# Designing a minibinder for the Ecm29 N-terminal domain

The target is the proteasome component Ecm29 N-terminal domain-containing protein from Pancrustacea.

Target sequence: MATATDELTLLERVFYRIGSAETDEQLQSAVSKFLPPVLLKLSSQQDGVRKKVMELLIHINKRIKSRPLIQLPVESLLLQYQDPAASSFVTNFTIIYIKLGYPRLPIARQAELASSLVNSLEGKPQPHQDRLANL

Starting binder sequence: SFSFELDEEAQDILEFIADFIFVLYEEFGGDEEELIKHLKDFLKDAFSMFSDENGMTEEEFISILSDFASEQYGFDFSDILKKVLKLLKKASQ

Every structure and every effect on binding described here comes from computation, not experiment.

## Around the target's N92 and F89

The first mutant gives the binder the replacements L24V, H38R and D41G, and predicted binding is weaker. We compare each mutant with the parent, the best design so far, which here is the starting one. In it, L24 on helix 1 rests against the target's N92, H38 on helix 2 hydrogen-bonds to that same asparagine, and D41 grazes the target's F89. The mutant has no reliable pose, so we cannot trace the loss to any one replacement.

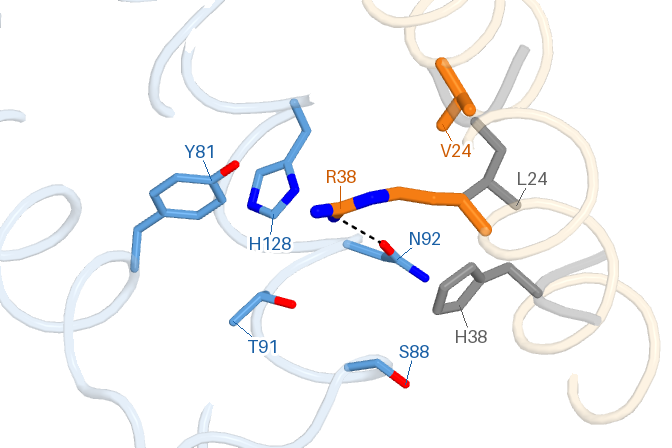
H38R and L24V near the target's S88 and N92, with old side chains in gray, new ones in orange and target residues in blue. Here and below, any dashes link polar atoms that lie close in one sampled model; a bond that most other predictions lack is treated as absent in the text.

Next come I13Y, F20Y and D41E, which together are predicted to stabilize the complex. Y20 keeps the phenylalanine's contacts with the target's N92, F93 and I96, adds F89, and hydrogen-bonds to N92. The longer E41 lies against the target's F89 and hydrogen-bonds to S88, while Y13 meets the target's I58, which isoleucine only brushed. Better reach may explain the gain, though the credit cannot be divided. This mutant becomes the parent.

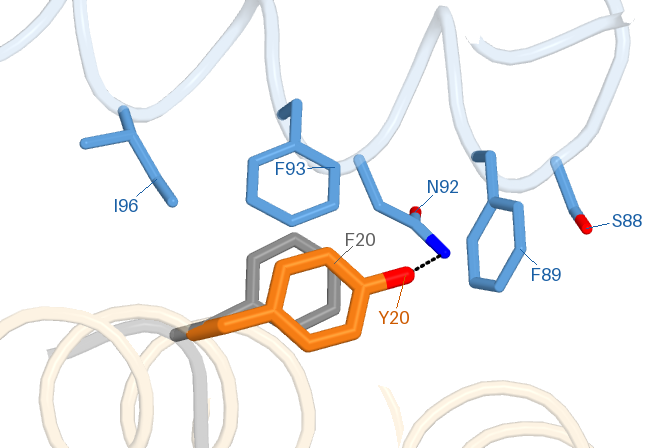
F20Y beside the target's F89, N92, F93 and I96.

With D45I alone, the modelled interaction gets stronger again. The aspartate on helix 2 has a salt bridge to the target's R50 and touches M54, but it also sits near the target's negatively charged D47. Isoleucine gives up the bridge, removes that repulsion, and fits against the target's R50, K51, M54 and F89. Arginine and lysine have long hydrocarbon stems, so this patch is probably greasier than its charges suggest. We keep I45.

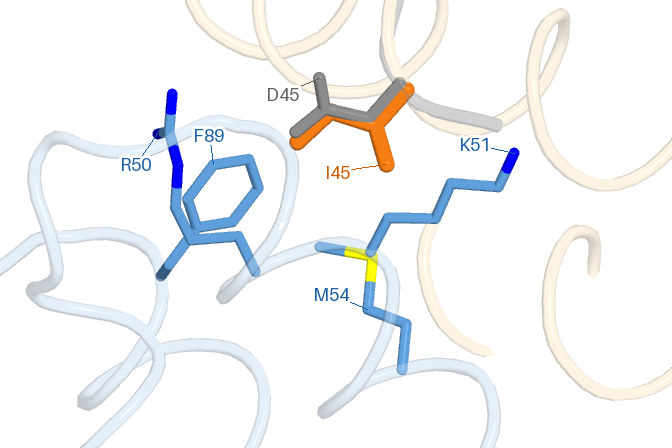
D45I among the target's R50, K51, M54 and F89.

Now take Y13I, E27V and M49L: this mutant is more likely to bind, by the model. Position 13 returns to isoleucine and still touches the target's I58. Late in helix 1, E27 has only glancing contacts in the parent, whereas V27 settles against the target's P127, H128 and R131. On helix 2, L49 retains the methionine's contacts with the target's K51 and M54 and adds E55.

Elsewhere, the binder's H38 gains a hydrogen bond to the target's S88 and its D52 a salt bridge to K51, while its Y20 loses the hydrogen bond to N92. Added nonpolar contact is a plausible source of the gain, and all three replacements carry forward.

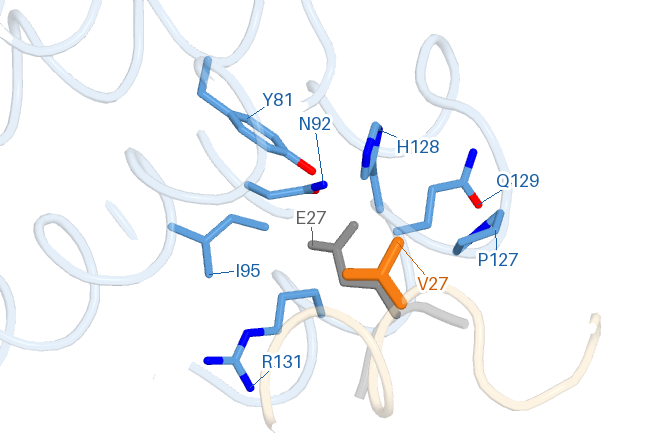
E27V near the target's P127, H128 and R131.

## The charged rim and the patch around F93

E8D, K44Y and I45K are predicted to destabilize the complex severely. In the parent, the binder's E8 pairs with the target's K62, and its K44 pairs with the target's D47, though it also lies near R50. The mutant yields no dependable pose. Shortening E8 and removing K44 put those salt bridges at risk, and lysine at 45 would bring positive charge up to the target's R50 and K51. Any of these could contribute.

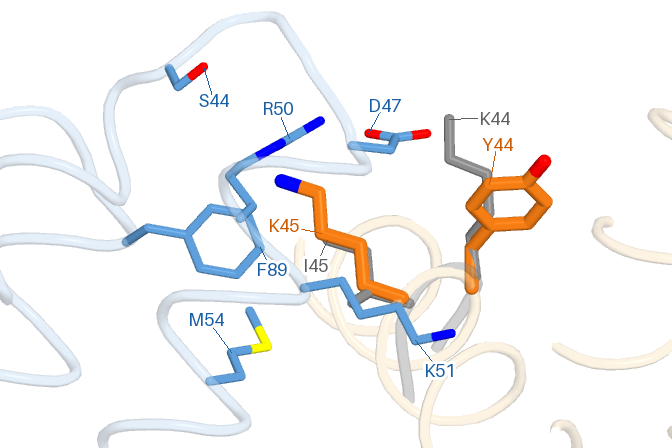
I45K and K44Y, laid onto the parent's pose, near the target's D47, R50, K51 and M54.

Predicted binding is also much weaker with F16Y, V23I and E26S, all on helix 1. F16 sits against the target's M54, L57, I58 and F93. Tyrosine loses M54, reaches N61, I96 and Y97, and hydrogen-bonds to Y97. I23 adds the target's I95 to the valine's contacts with N92 and I96, while S26 gives up the glutamate's salt bridge to the target's R131. The new contacts evidently do not make up for what is lost.

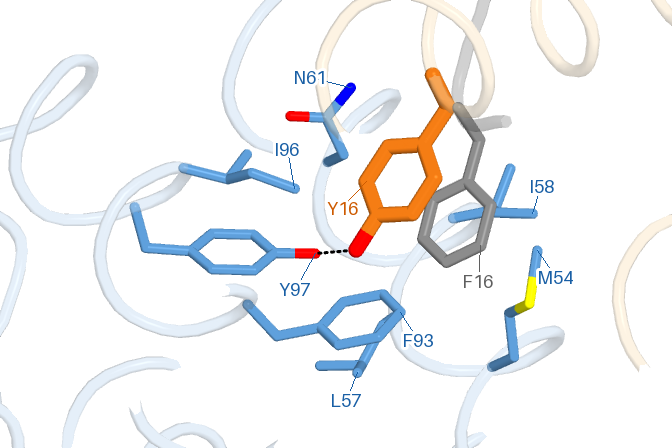
F16Y among the target's M54, L57, I58, F93 and Y97.

V23D, S70R and L87I leave predicted binding about the same. Aspartate at 23 loses the valine's contact with the target's N92, stays against I96, and forms a salt bridge with K99. Positions 70 and 87, on helices 3 and 4, make no lasting contact with the target. The binder's H38 also switches its hydrogen bond from the target's S88 to N92. Gains and losses may simply cancel, and the parent stays.

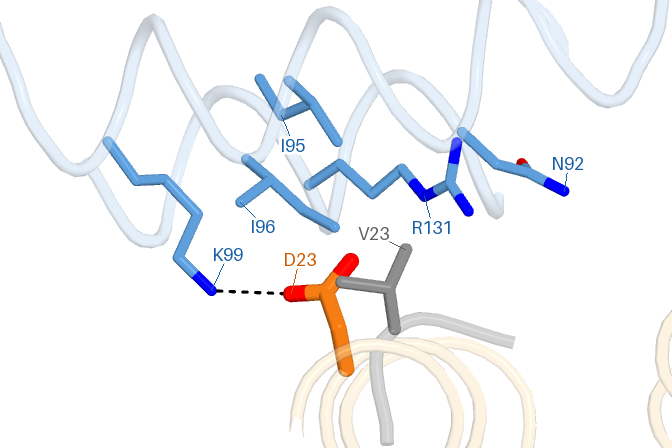
V23D near the target's N92, I96 and K99.

The combination D12H, V23F and E41K is predicted to impair binding greatly. In the parent, D12 pairs with the target's K62, and E41 now pairs with the target's R50. Both acids disappear, one becoming a positive charge, and a large ring replaces the compact valine beside the target's I96. Charge mismatch and crowding are reasonable suspects, but the model finds no convincing pose to check them against.

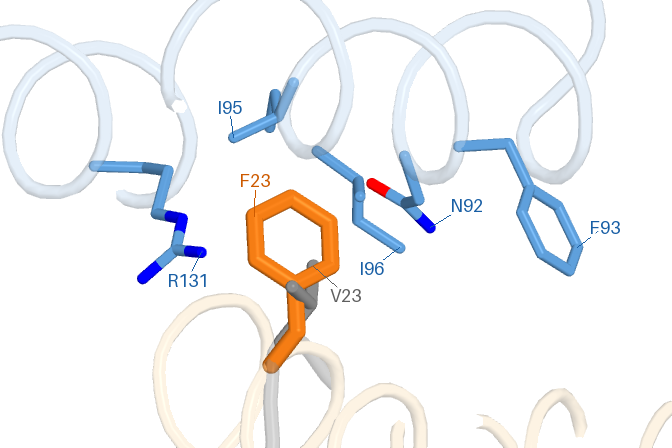
V23F, laid onto the parent's pose, beside the target's N92, I95 and I96.

For E15D, F28L and H38N, the modelled interaction gets weaker. The shorter D15 loses the salt bridge to the target's K65, although the binder's D19 picks one up. L28 loses the phenylalanine's faint touch on the target's N92. N38 merely skims the target's S88 and N92, without the histidine's hydrogen bond to S88. All three side chains are smaller, so lost reach may be the common problem.

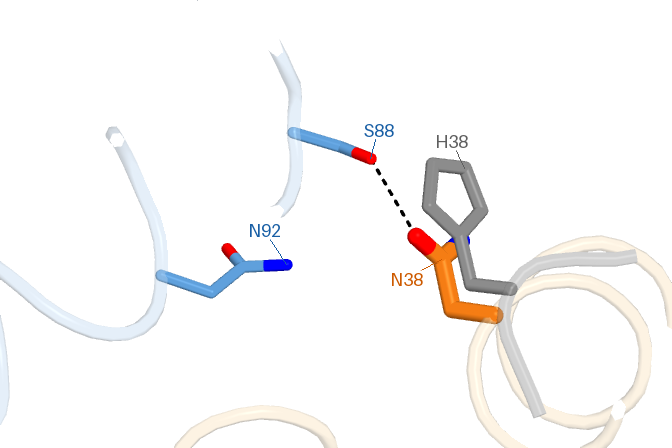
H38N beside the target's S88 and N92.

F16Y on its own makes the binder less likely to bind, by the model. Again the ring leaves the target's M54, meets N61, I96 and Y97, and hydrogen-bonds to Y97. Nearby, the binder's V23 loses the target's I96, and D19 takes over from E15 as the partner of the target's K65. I infer that accommodating the hydroxyl disturbs a good hydrophobic fit. An extra hydrogen bond need not be a net gain.

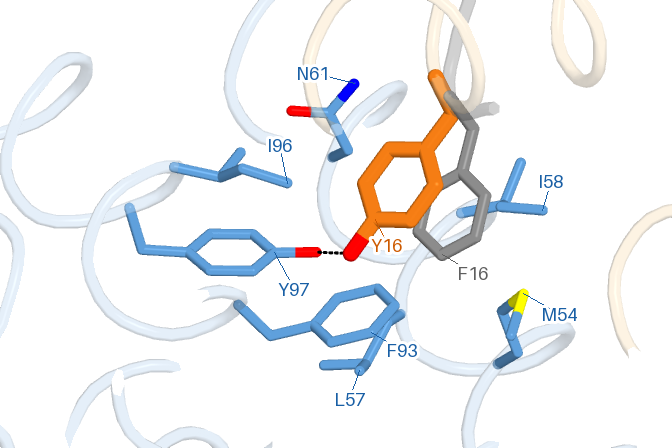
F16Y with the target's M54, L57, I58, N61, F93 and Y97.

## The body of the binder and its interface helices

The pair F47Y and Y73K is predicted to improve binding. These positions, on binder helices 2 and 3, have no persistent contact with the target before or after, so the contacts do not explain the result. An effect on the binder's own fold is conceivable. This mutant becomes the parent.

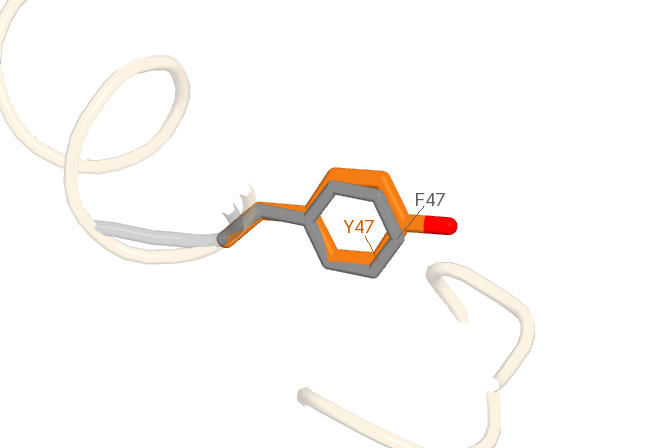
F47Y, with no target residue close enough to be drawn.

With V23D, F28L and I36A, predicted binding is weaker. D23 again bridges to the target's K99 and touches I96, but loses the valine's contacts with N92 and I95. L28 drops a marginal contact with the target's N92, and position 36 on helix 2 stays off the interface. The binder's Y20 also loses the target's F89 and N92, and its H38 loses the bond to S88. Since V23D appeared earlier in a neutral mutant, the smaller side chains at 28 and 36 may be loosening the binder, though the parent differs too.

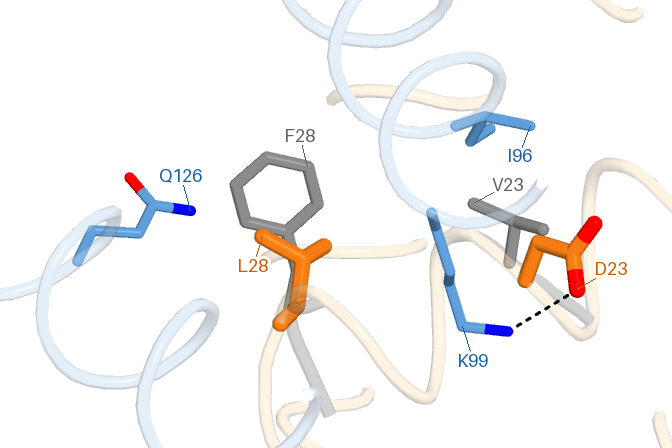
V23D and F28L near the target's I96, K99 and Q126, with the old binder laid onto the new pose.

F16W, E41L and L49E are predicted to destabilize the complex sharply, and no trustworthy pose emerges. Tryptophan may be too bulky for the phenylalanine's site by the target's L57 and I58. Leucine at 41 cannot keep the salt bridge to the target's R50. Glutamate at 49 would put an acid where leucine touches the target's M54 and negatively charged E55. We cannot separate these possibilities.

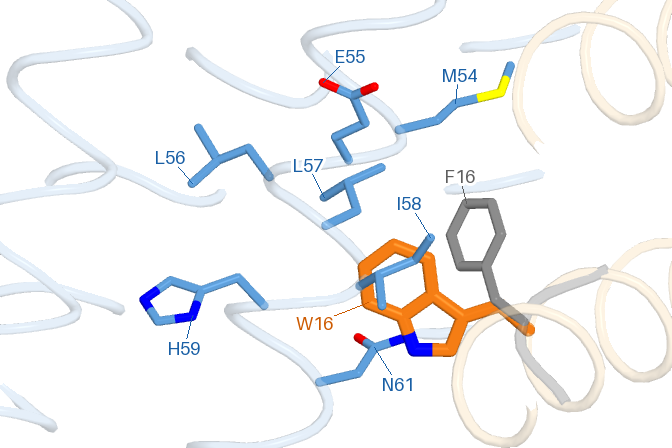
F16W, laid onto the parent's pose, near the target's M54, L57, I58 and N61.

The modelled interaction also gets far weaker with Y20M, L24D and L49D. Methionine removes the ring that covers the target's F89, N92, F93 and I96. Aspartates replace L24, which only grazes the target's N92, and L49, which lies against K51, M54 and E55. The pose is again uncertain, but losing an aromatic surface while adding charges at nonpolar positions would plausibly be costly.

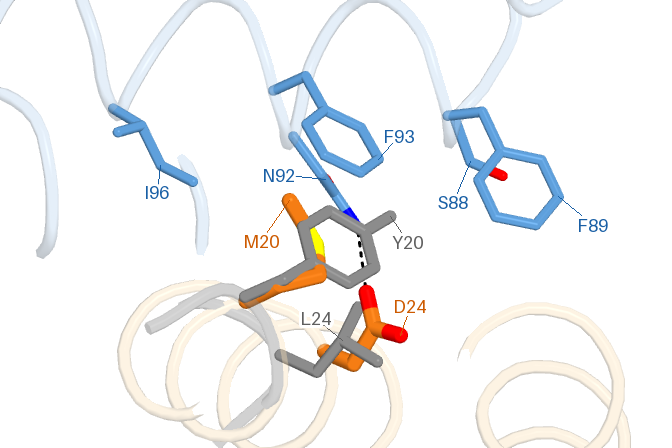
Y20M and L24D near the target's F89, N92, F93 and I96.

## Along the binder's second helix

E53R makes essentially no difference to predicted binding. Neither side chain has a sustained contact with the target, which probably explains why even a charge reversal is tolerated here. The parent is unchanged.

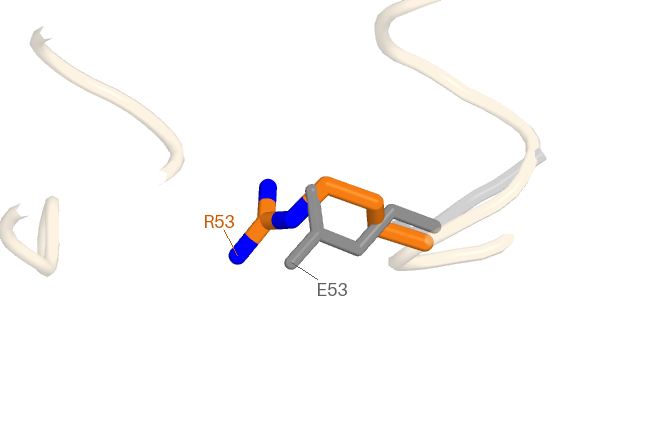
E53R, with no target residue near enough to appear.

By itself, H38N is predicted to impair binding substantially. The histidine hydrogen-bonds to the target's S88, whereas asparagine only brushes S88 and N92. Asparagine can form hydrogen bonds too, so the likely issue is reach or geometry. The earlier mutant containing H38N lost less, but it had other replacements and a different parent.

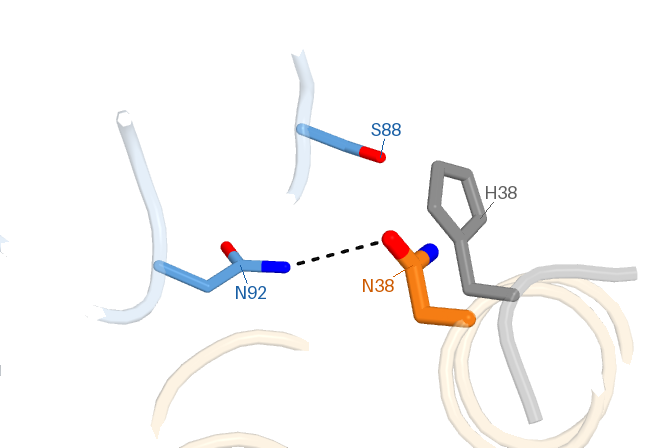
H38N next to the target's S88 and N92.

A mutant carrying F16Y, E41D and S48T is much less likely to bind, by the model. Y16 once more trades the target's M54 for contacts toward Y97. D41 loses the glutamate's salt bridge to the target's R50 and only just reaches F89. T48 still touches the target's K51, but without the serine's hydrogen bond. F16Y alone cost less in an earlier parent, which suggests that the helix 2 replacements add to the damage.

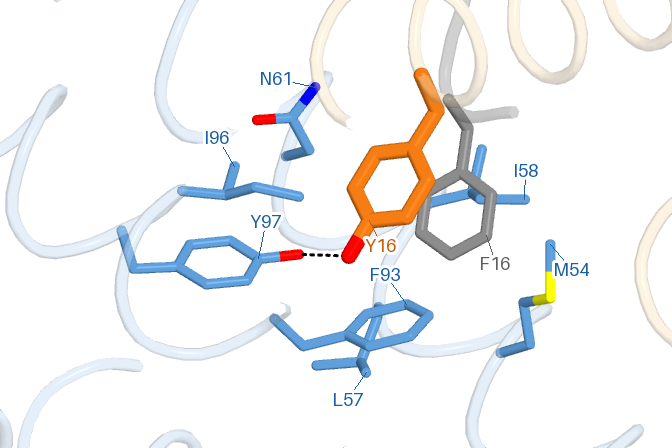
F16Y amid the target's M54, L57, I58, F93, I96 and Y97.

## The whole interface

The best design is the parent that emerges from F47Y and Y73K, which also carries F20Y, E27V, D41E, D45I and M49L. Its predicted binding is far stronger than the starting design's, and its interface is modelled with confidence.

Final binder sequence: SFSFELDEEAQDILEFIADYIFVLYEVFGGDEEELIKHLKEFLKIAYSLFSDENGMTEEEFISILSDFASEQKGFDFSDILKKVLKLLKKASQ

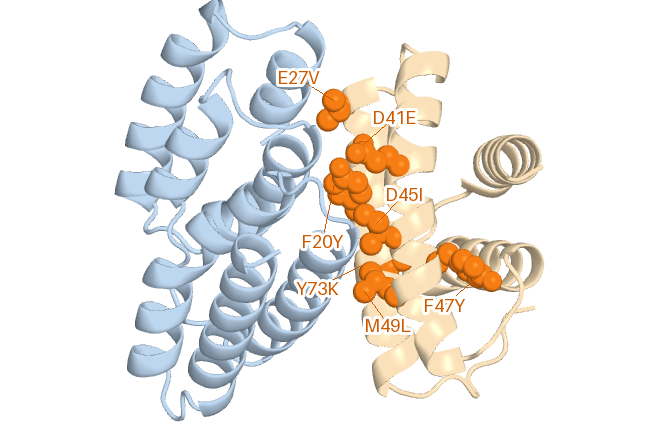
The final complex, with the target in pale blue, the binder in pale orange and side chains that differ from the start as orange spheres.

So what does this target want? The predictions favor a largely hydrophobic center presented by two helices. The binder's F16, Y20 and F42 supply rings that meet around the target's F93, with phenylalanine preferred to tyrosine at 16. Aliphatic side chains fill out the surface: the binder's I45 and L49 by the target's K51 and M54, its V23 by I96, and its V27 by R131. Position 23 has some tolerance, since aspartate there can reach the target's K99.

Around that center, the favored design sets acids against the target's positive charges: binder E8 and D12 with K62, E15 with K65, E26 with K99 and R131, E41 with R50, and D52 with K51. The binder's H38 and S48 hydrogen-bond to the target's S88 and K51, respectively.

The clearest things to avoid, by the predictions, are tyrosine at binder position 16, asparagine at 38 and aspartate at 45, each compared in isolation. The combined mutants also caution, less directly, against lysine at 45, acids at 49, bulky rings at 23, losing the ring at 20, and shortening or removing the acids along the rim.